# Mutations in a minibinder against a clostridial L,D-transpeptidase family protein

The target is an L,D-transpeptidase family protein from Clostridia.

Target sequence: MMRGGMSITINLTQRRLYLYQGERLYNSYPIAIGKPSNPSPVGKWTIVNKVILDGKQVYGTRWLGLSKPNYGIHGTNNPSSIGKAVSLGCIRMYNHDIEAIFPVVTIGTEVEIISGAHGSGYPLPPYNPTTTPASNTNQGGGRTYTVQKGNTLWAIAKKLGISLQDLIKANPGINPDILYPGQVINLP

Starting minibinder sequence: SAREEAFKQFSELEKEMDKLLEEAEKAVKEVPPGEFEEVKQKLLKKFLDIMSKFEEFFDENEDDLSEEELKALLKVARVLFASFLQILAQQ

All structures and binding changes are predictions of a computational model, not measurements.

## D18S, E56V and V76I

The variant carrying D18S, E56V and V76I ranks better than the starting design and becomes the parent for subsequent mutations. In binder helix 3, Ile76 keeps valine's contacts with target Gln165 and Ile168 while offering more nonpolar surface. Ser18 in helix 1 gives up a hydrogen bond to target Trp154, and Val56 in helix 2 only grazes target Val58. Fuller packing by Ile76 is a possible explanation, but no mutation is isolated.

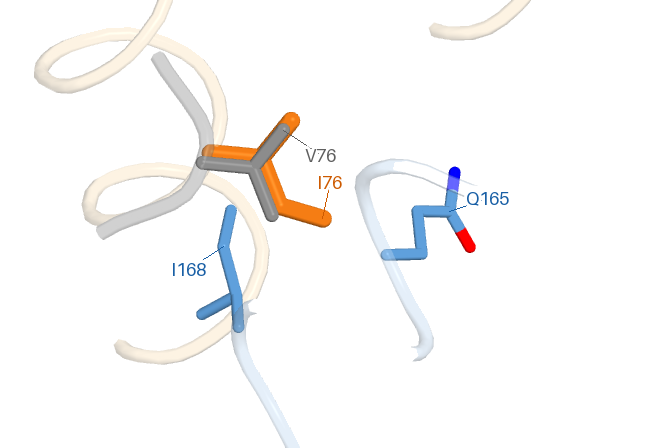
V76I beside target Gln165 and Ile168, with the old side chain gray, the new one orange and target residues blue. These views use one predicted model apiece and draw its polar contacts as dashes; the text counts only contacts that most of the models share.

## E55H, I76V and V79A

Together, E55H, I76V and V79A are predicted to weaken binding, so the parent stays. In helix 2, binder His55 exchanges glutamate's hydrogen bond and packing with target Tyr59 for contacts with Val58 and Arg92. Binder Val76 adds target Leu164, whereas Ala79 loses Leu164 and Ile168. Either patch could account for the decline.

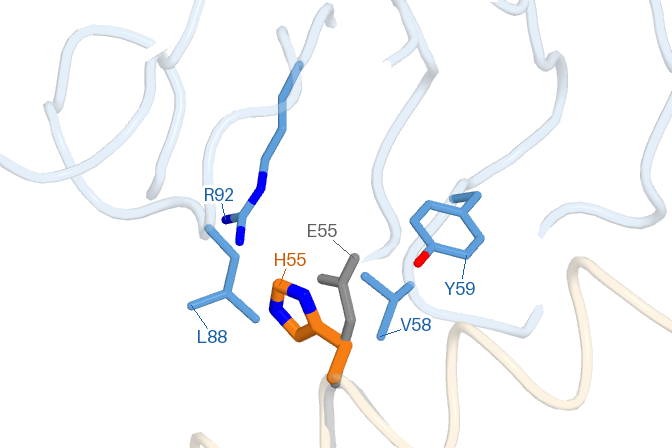
E55H with target Val58, Tyr59, Leu88 and Arg92.

## S52G

S52G leaves the ranking essentially unchanged and is not adopted. Binder Ser52 in helix 2 rests against target Val58 and Tyr59, which glycine hardly reaches. The serine's packing therefore appears to contribute little.

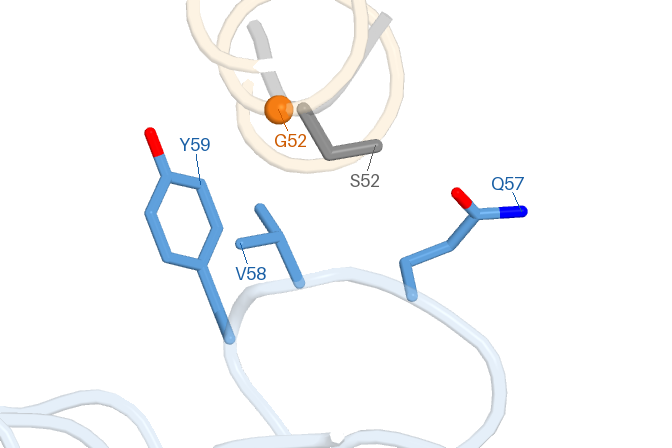
S52G with target Gln57, Val58 and Tyr59.

## S52W, A82L and S83L

The modelled interface deteriorates with S52W, A82L and S83L. Binder Trp52 still lies against target Val58 and Tyr59. In helix 3, Leu82 meets target Pro69 in place of Asn70 and Asp177, Leu83 loses target Thr152, and binder Lys75 lets go of target Ile168, Pro172 and Pro176. The added bulk may keep this helix from seating closely.

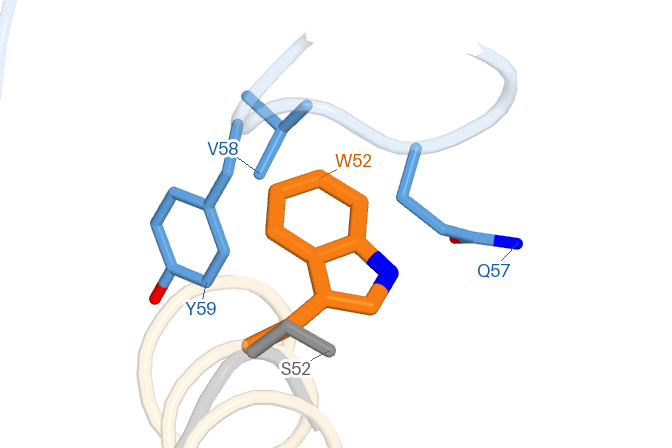
S52W with target Gln57, Val58 and Tyr59.

## E14R, L44V and L85A

The combination of E14R, L44V and L85A underperforms the parent in silico. Binder position 14 in helix 1 has no stable contact before or after. The shorter Val44 in helix 2 largely withdraws from target Asn49 and Val51, as Ala85 in helix 3 does from target Pro69. Reduced nonpolar packing is a plausible cause.

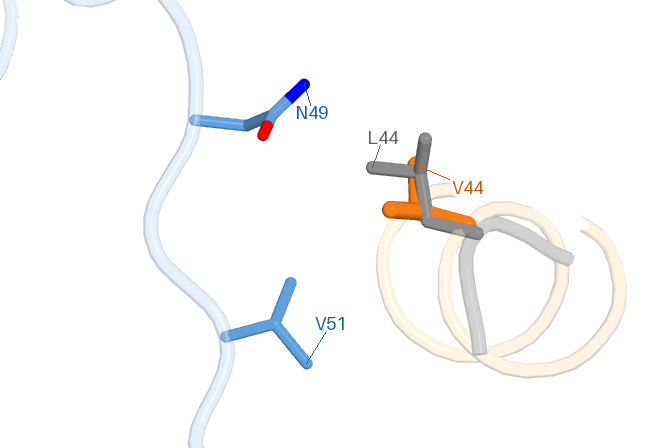
L44V with target Asn49 and Val51.

## L44V, F58E and L80E

With L44V, F58E and L80E, the binder ranks far worse. The model cannot place it reliably, so its new contacts are unknown. In the parent, Phe58 in helix 2 touches target Leu88, and Leu80 in helix 3 touches target Leu164. Glutamates would be costly to bury against these leucines and might also destabilize the binder's fold.

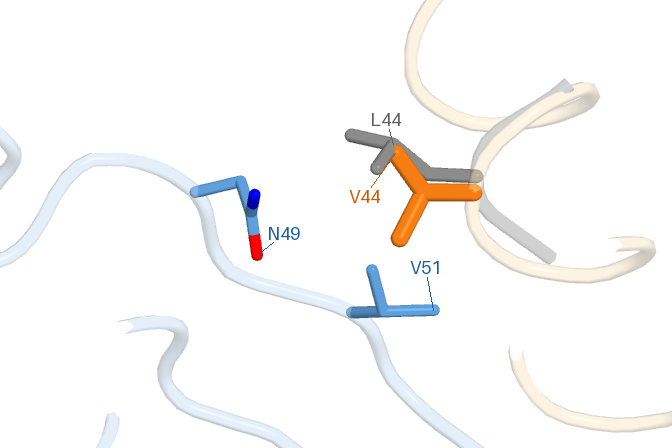
The L44V site beside target Asn49 and Val51.

## E25V, L44N and S52Q

E25V, L44N and S52Q are jointly computed to be strongly unfavorable. Binder Val25 in helix 1 stays against target Trp154 but cannot keep the salt bridge to Lys158. Binder Asn44 loses target Asn49 and sets a polar amide against Val51, while binder Gln41 loses its hydrogen bond to the target Lys50 backbone. These losses apparently outweigh a new contact between binder Gln52 and target Gln57.

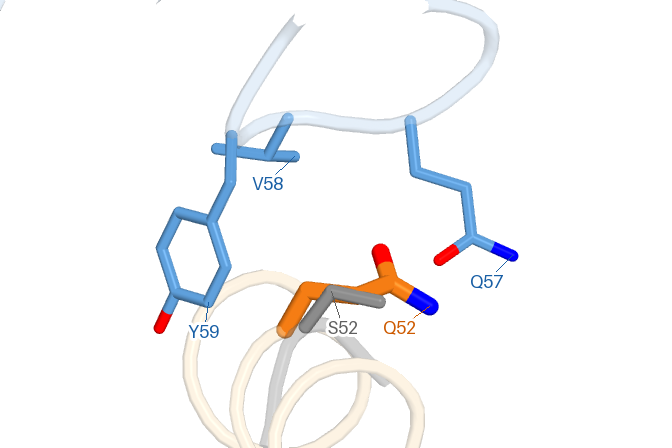
S52Q with target Gln57, Val58 and Tyr59.

## F81Y

F81Y is computed to be roughly neutral, and the parent is retained. Either ring at this helix 3 position lies against target Asn70, and the added hydroxyl gains no hydrogen bond to the target.

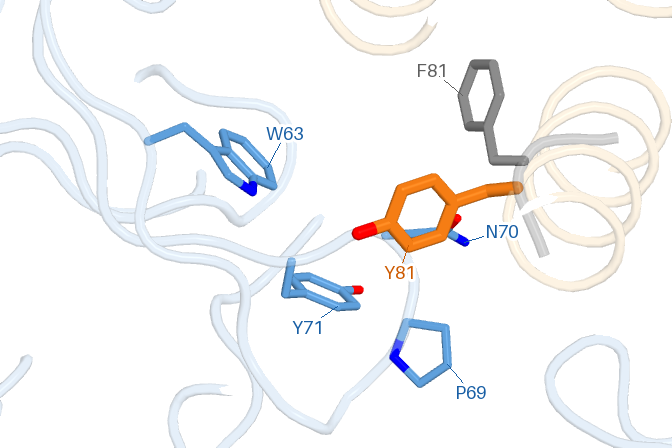
F81Y with target Trp63, Pro69, Asn70 and Tyr71.

## E55W

E55W is predicted to weaken binding. Binder Trp55 keeps contact with target Leu88 but loses both the packing and the hydrogen bond with Tyr59. Binder Met51 also leaves that tyrosine. The indole cannot replace a carboxylate as a hydrogen-bond acceptor, and its size may disturb neighboring contacts.

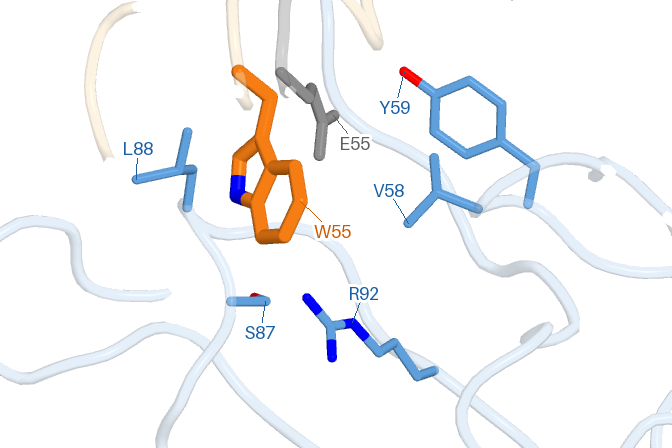
E55W with target Val58, Tyr59, Ser87, Leu88 and Arg92.

## R78Y, V79G and L80I

The helix 3 mutations R78Y, V79G and L80I rank about level with the parent and are not kept. Binder Tyr78 loses arginine's salt bridge to target Asp177 and hydrogen-bonds to the Leu88 backbone. Binder positions 79 and 80 disengage, and helix 1 loses its packing on target Trp154. Because the binder also shifts, the similar ranking may reflect an alternative fit and need not mean that these contacts are dispensable.

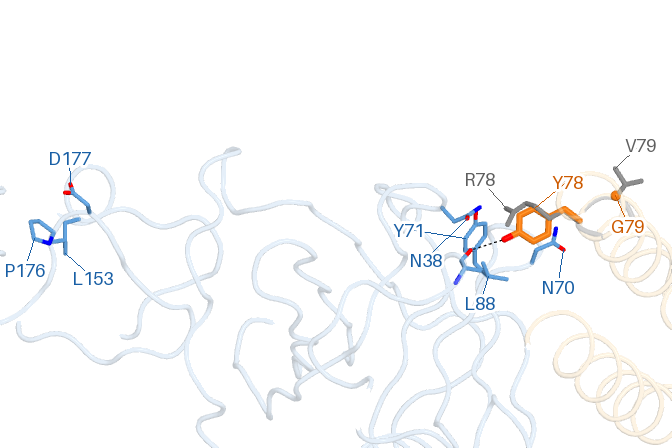
R78Y and V79G with target Asn70, Tyr71, Leu88, Leu153, Pro176 and Asp177.

## L48W

L48W ranks far worse than the parent. Binder Leu48 in helix 2 nestles among target Val51, Leu53, Tyr59 and Trp63, a hydrophobic patch well suited to an aliphatic side chain. Tryptophan is probably too large for it, although no reliable complex emerges to confirm this.

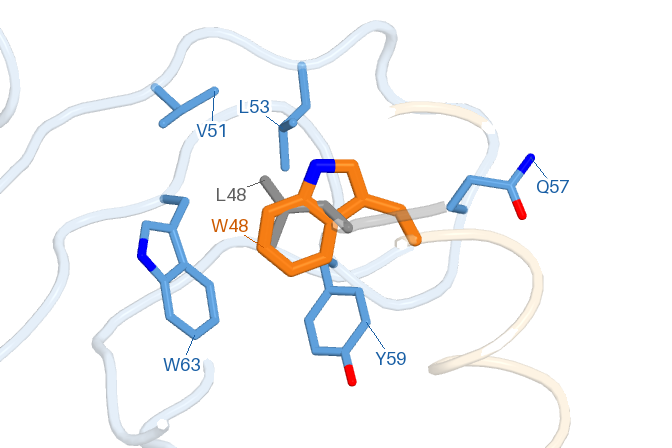
The L48W site with target Val51, Leu53, Gln57, Tyr59 and Trp63.

## L85A

On its own, L85A performs much like the parent in silico and is not carried forward. Binder Ala85 loses target Pro69, while binder Ser18 and Leu80 gain contacts with target Trp154. The earlier decline with E14R, L44V and L85A thus probably involves one or both of the other mutations.

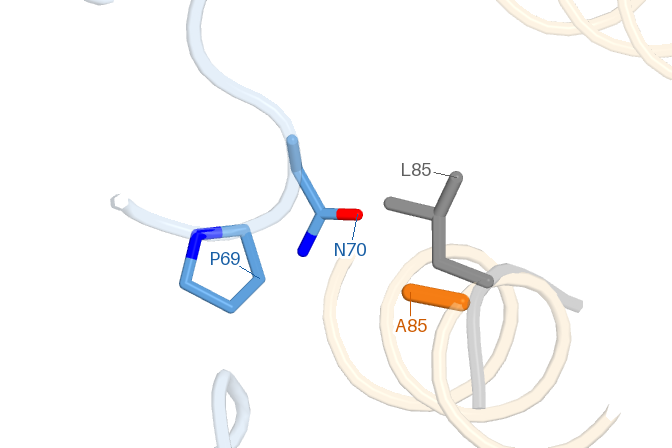
L85A with target Pro69 and Asn70.

## M51P

The modelled interface deteriorates sharply with M51P. Binder Met51 spans target Tyr59 and Trp63, whereas proline reaches only Tyr59. Along helix 2, binder Gln41 and Glu55 lose hydrogen bonds and Leu44 loses target Val51. Proline lacks the backbone hydrogen-bond donor that a helix relies on, so distortion could explain these scattered losses.

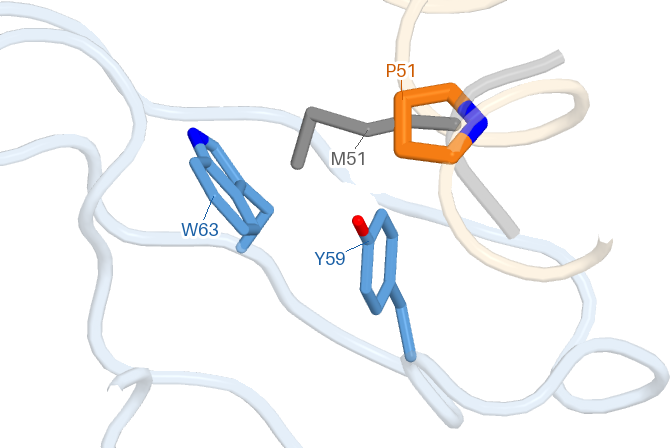
M51P with target Tyr59 and Trp63.

## V79A

V79A alone is predicted to strengthen binding, and this variant becomes the parent. Binder Ala79 gives up target Ile168 but retains Leu153, Leu164 and Pro176. One turn away, binder Ser83 gains a hydrogen bond to target Thr152 and packing against Trp154, although binder Gln90 loses its bond to the target Gly150 backbone. Small, helix-favoring alanine may let helix 3 settle more comfortably. The earlier decline with E55H, I76V and V79A therefore likely involves the accompanying mutations.

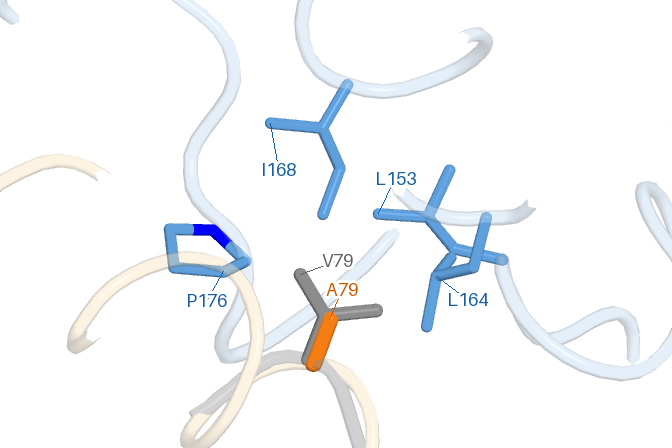
V79A with target Leu153, Leu164, Ile168 and Pro176.

## E55Q

E55Q underperforms the new parent in silico. Binder Gln55 loses the hydrogen bond to target Tyr59 and only brushes Val58, Tyr59, Leu88 and Arg92. Since glutamine is about the size of glutamate, the carboxylate itself seems to matter, perhaps as a stronger acceptor near the target's positively charged Arg92.

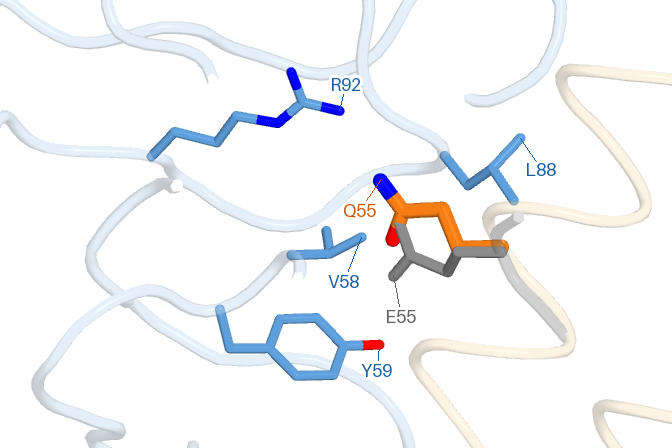
E55Q with target Val58, Tyr59, Leu88 and Arg92.

## P33S, A72I and Q86H

Combining P33S, A72I and Q86H is computed to be unfavorable. In binder helix 3, Ile72 newly reaches target Lys169, and His86 keeps target Gly150 and Thr152 while adding a hydrogen bond to the Gly150 backbone. Binder position 33 in helix 2 remains out of contact. Although binder Arg78 loses its packing against target Tyr71, the contacts do not clearly explain the result.

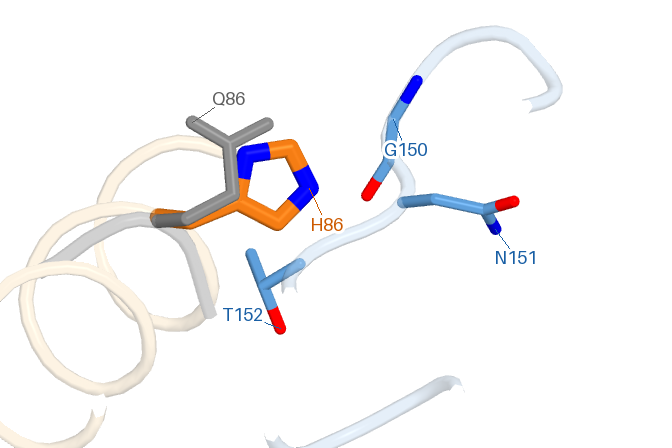
Q86H with target Gly150, Asn151 and Thr152.

## L21I, L74Q and S83D

The variant with L21I, L74Q and S83D ranks worse than the parent. Binder Gln74 in helix 3 gains a hydrogen bond to target Asn38, but Asp83 loses serine's contacts with target Thr152 and Trp154. In binder helix 1, Ile21 and Glu22 also leave that tryptophan, and Glu25 loses its salt bridge to target Lys158. Disruption around the tryptophan is the likely cost, and either L21I or S83D could cause it.

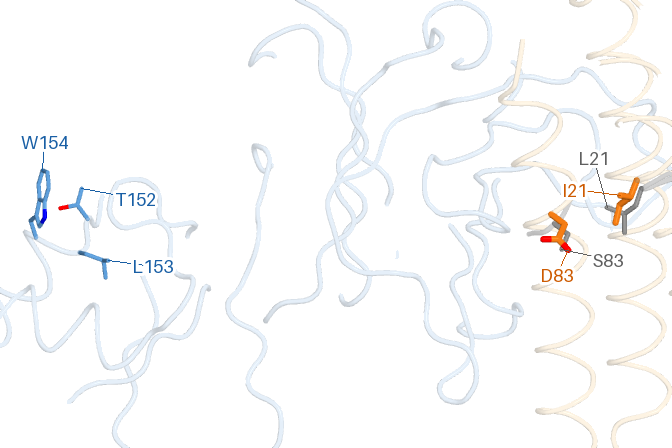
S83D and L21I with target Thr152, Leu153 and Trp154.

## The design with D18S, E56V, V76I and V79A

The best design overall carries D18S, E56V, V76I and V79A, and ranks better than the starting minibinder.

Final sequence: SAREEAFKQFSELEKEMSKLLEEAEKAVKEVPPGEFEEVKQKLLKKFLDIMSKFEVFFDENEDDLSEEELKALLKIARALFASFLQILAQQ

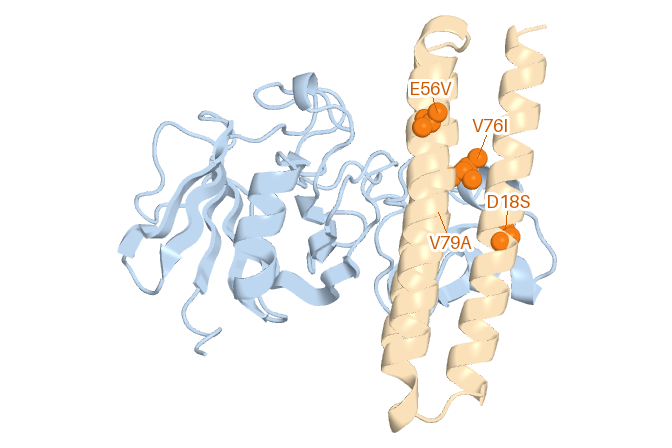
The final complex, with the target pale blue, the binder pale orange and the side chains changed from the start as orange spheres.

## What the predictions favor for this target

On binder helix 2, the predictions favor medium-sized nonpolar side chains, with Leu44, Leu48 and Met51 covering the patch formed by target Val51, Leu53, Tyr59 and Trp63. At its edge, they prefer binder Glu55, hydrogen-bonded to target Tyr59, over glutamine or tryptophan.

On helix 3, they favor a small Ala79 against target Leu153, Leu164 and Pro176, flanked by nonpolar binder Ile76 and Leu80. Variants with several mutations also suggest keeping binder Ala82 and Ser83 small, with serine bonding to target Thr152 and the Trp154 backbone. Binder Leu21, Glu22, Glu25 and Ile87 surround that tryptophan, and binder Glu25 and Arg78 form salt bridges with target Lys158 and Asp177, respectively.

The model tolerates S52G, F81Y and L85A without gain. It strongly disfavors tryptophan at binder position 48 and proline at 51. Less certainly, because these mutations come only in combinations, it argues against polar or charged replacements for binder Leu44, Phe58 and Leu80.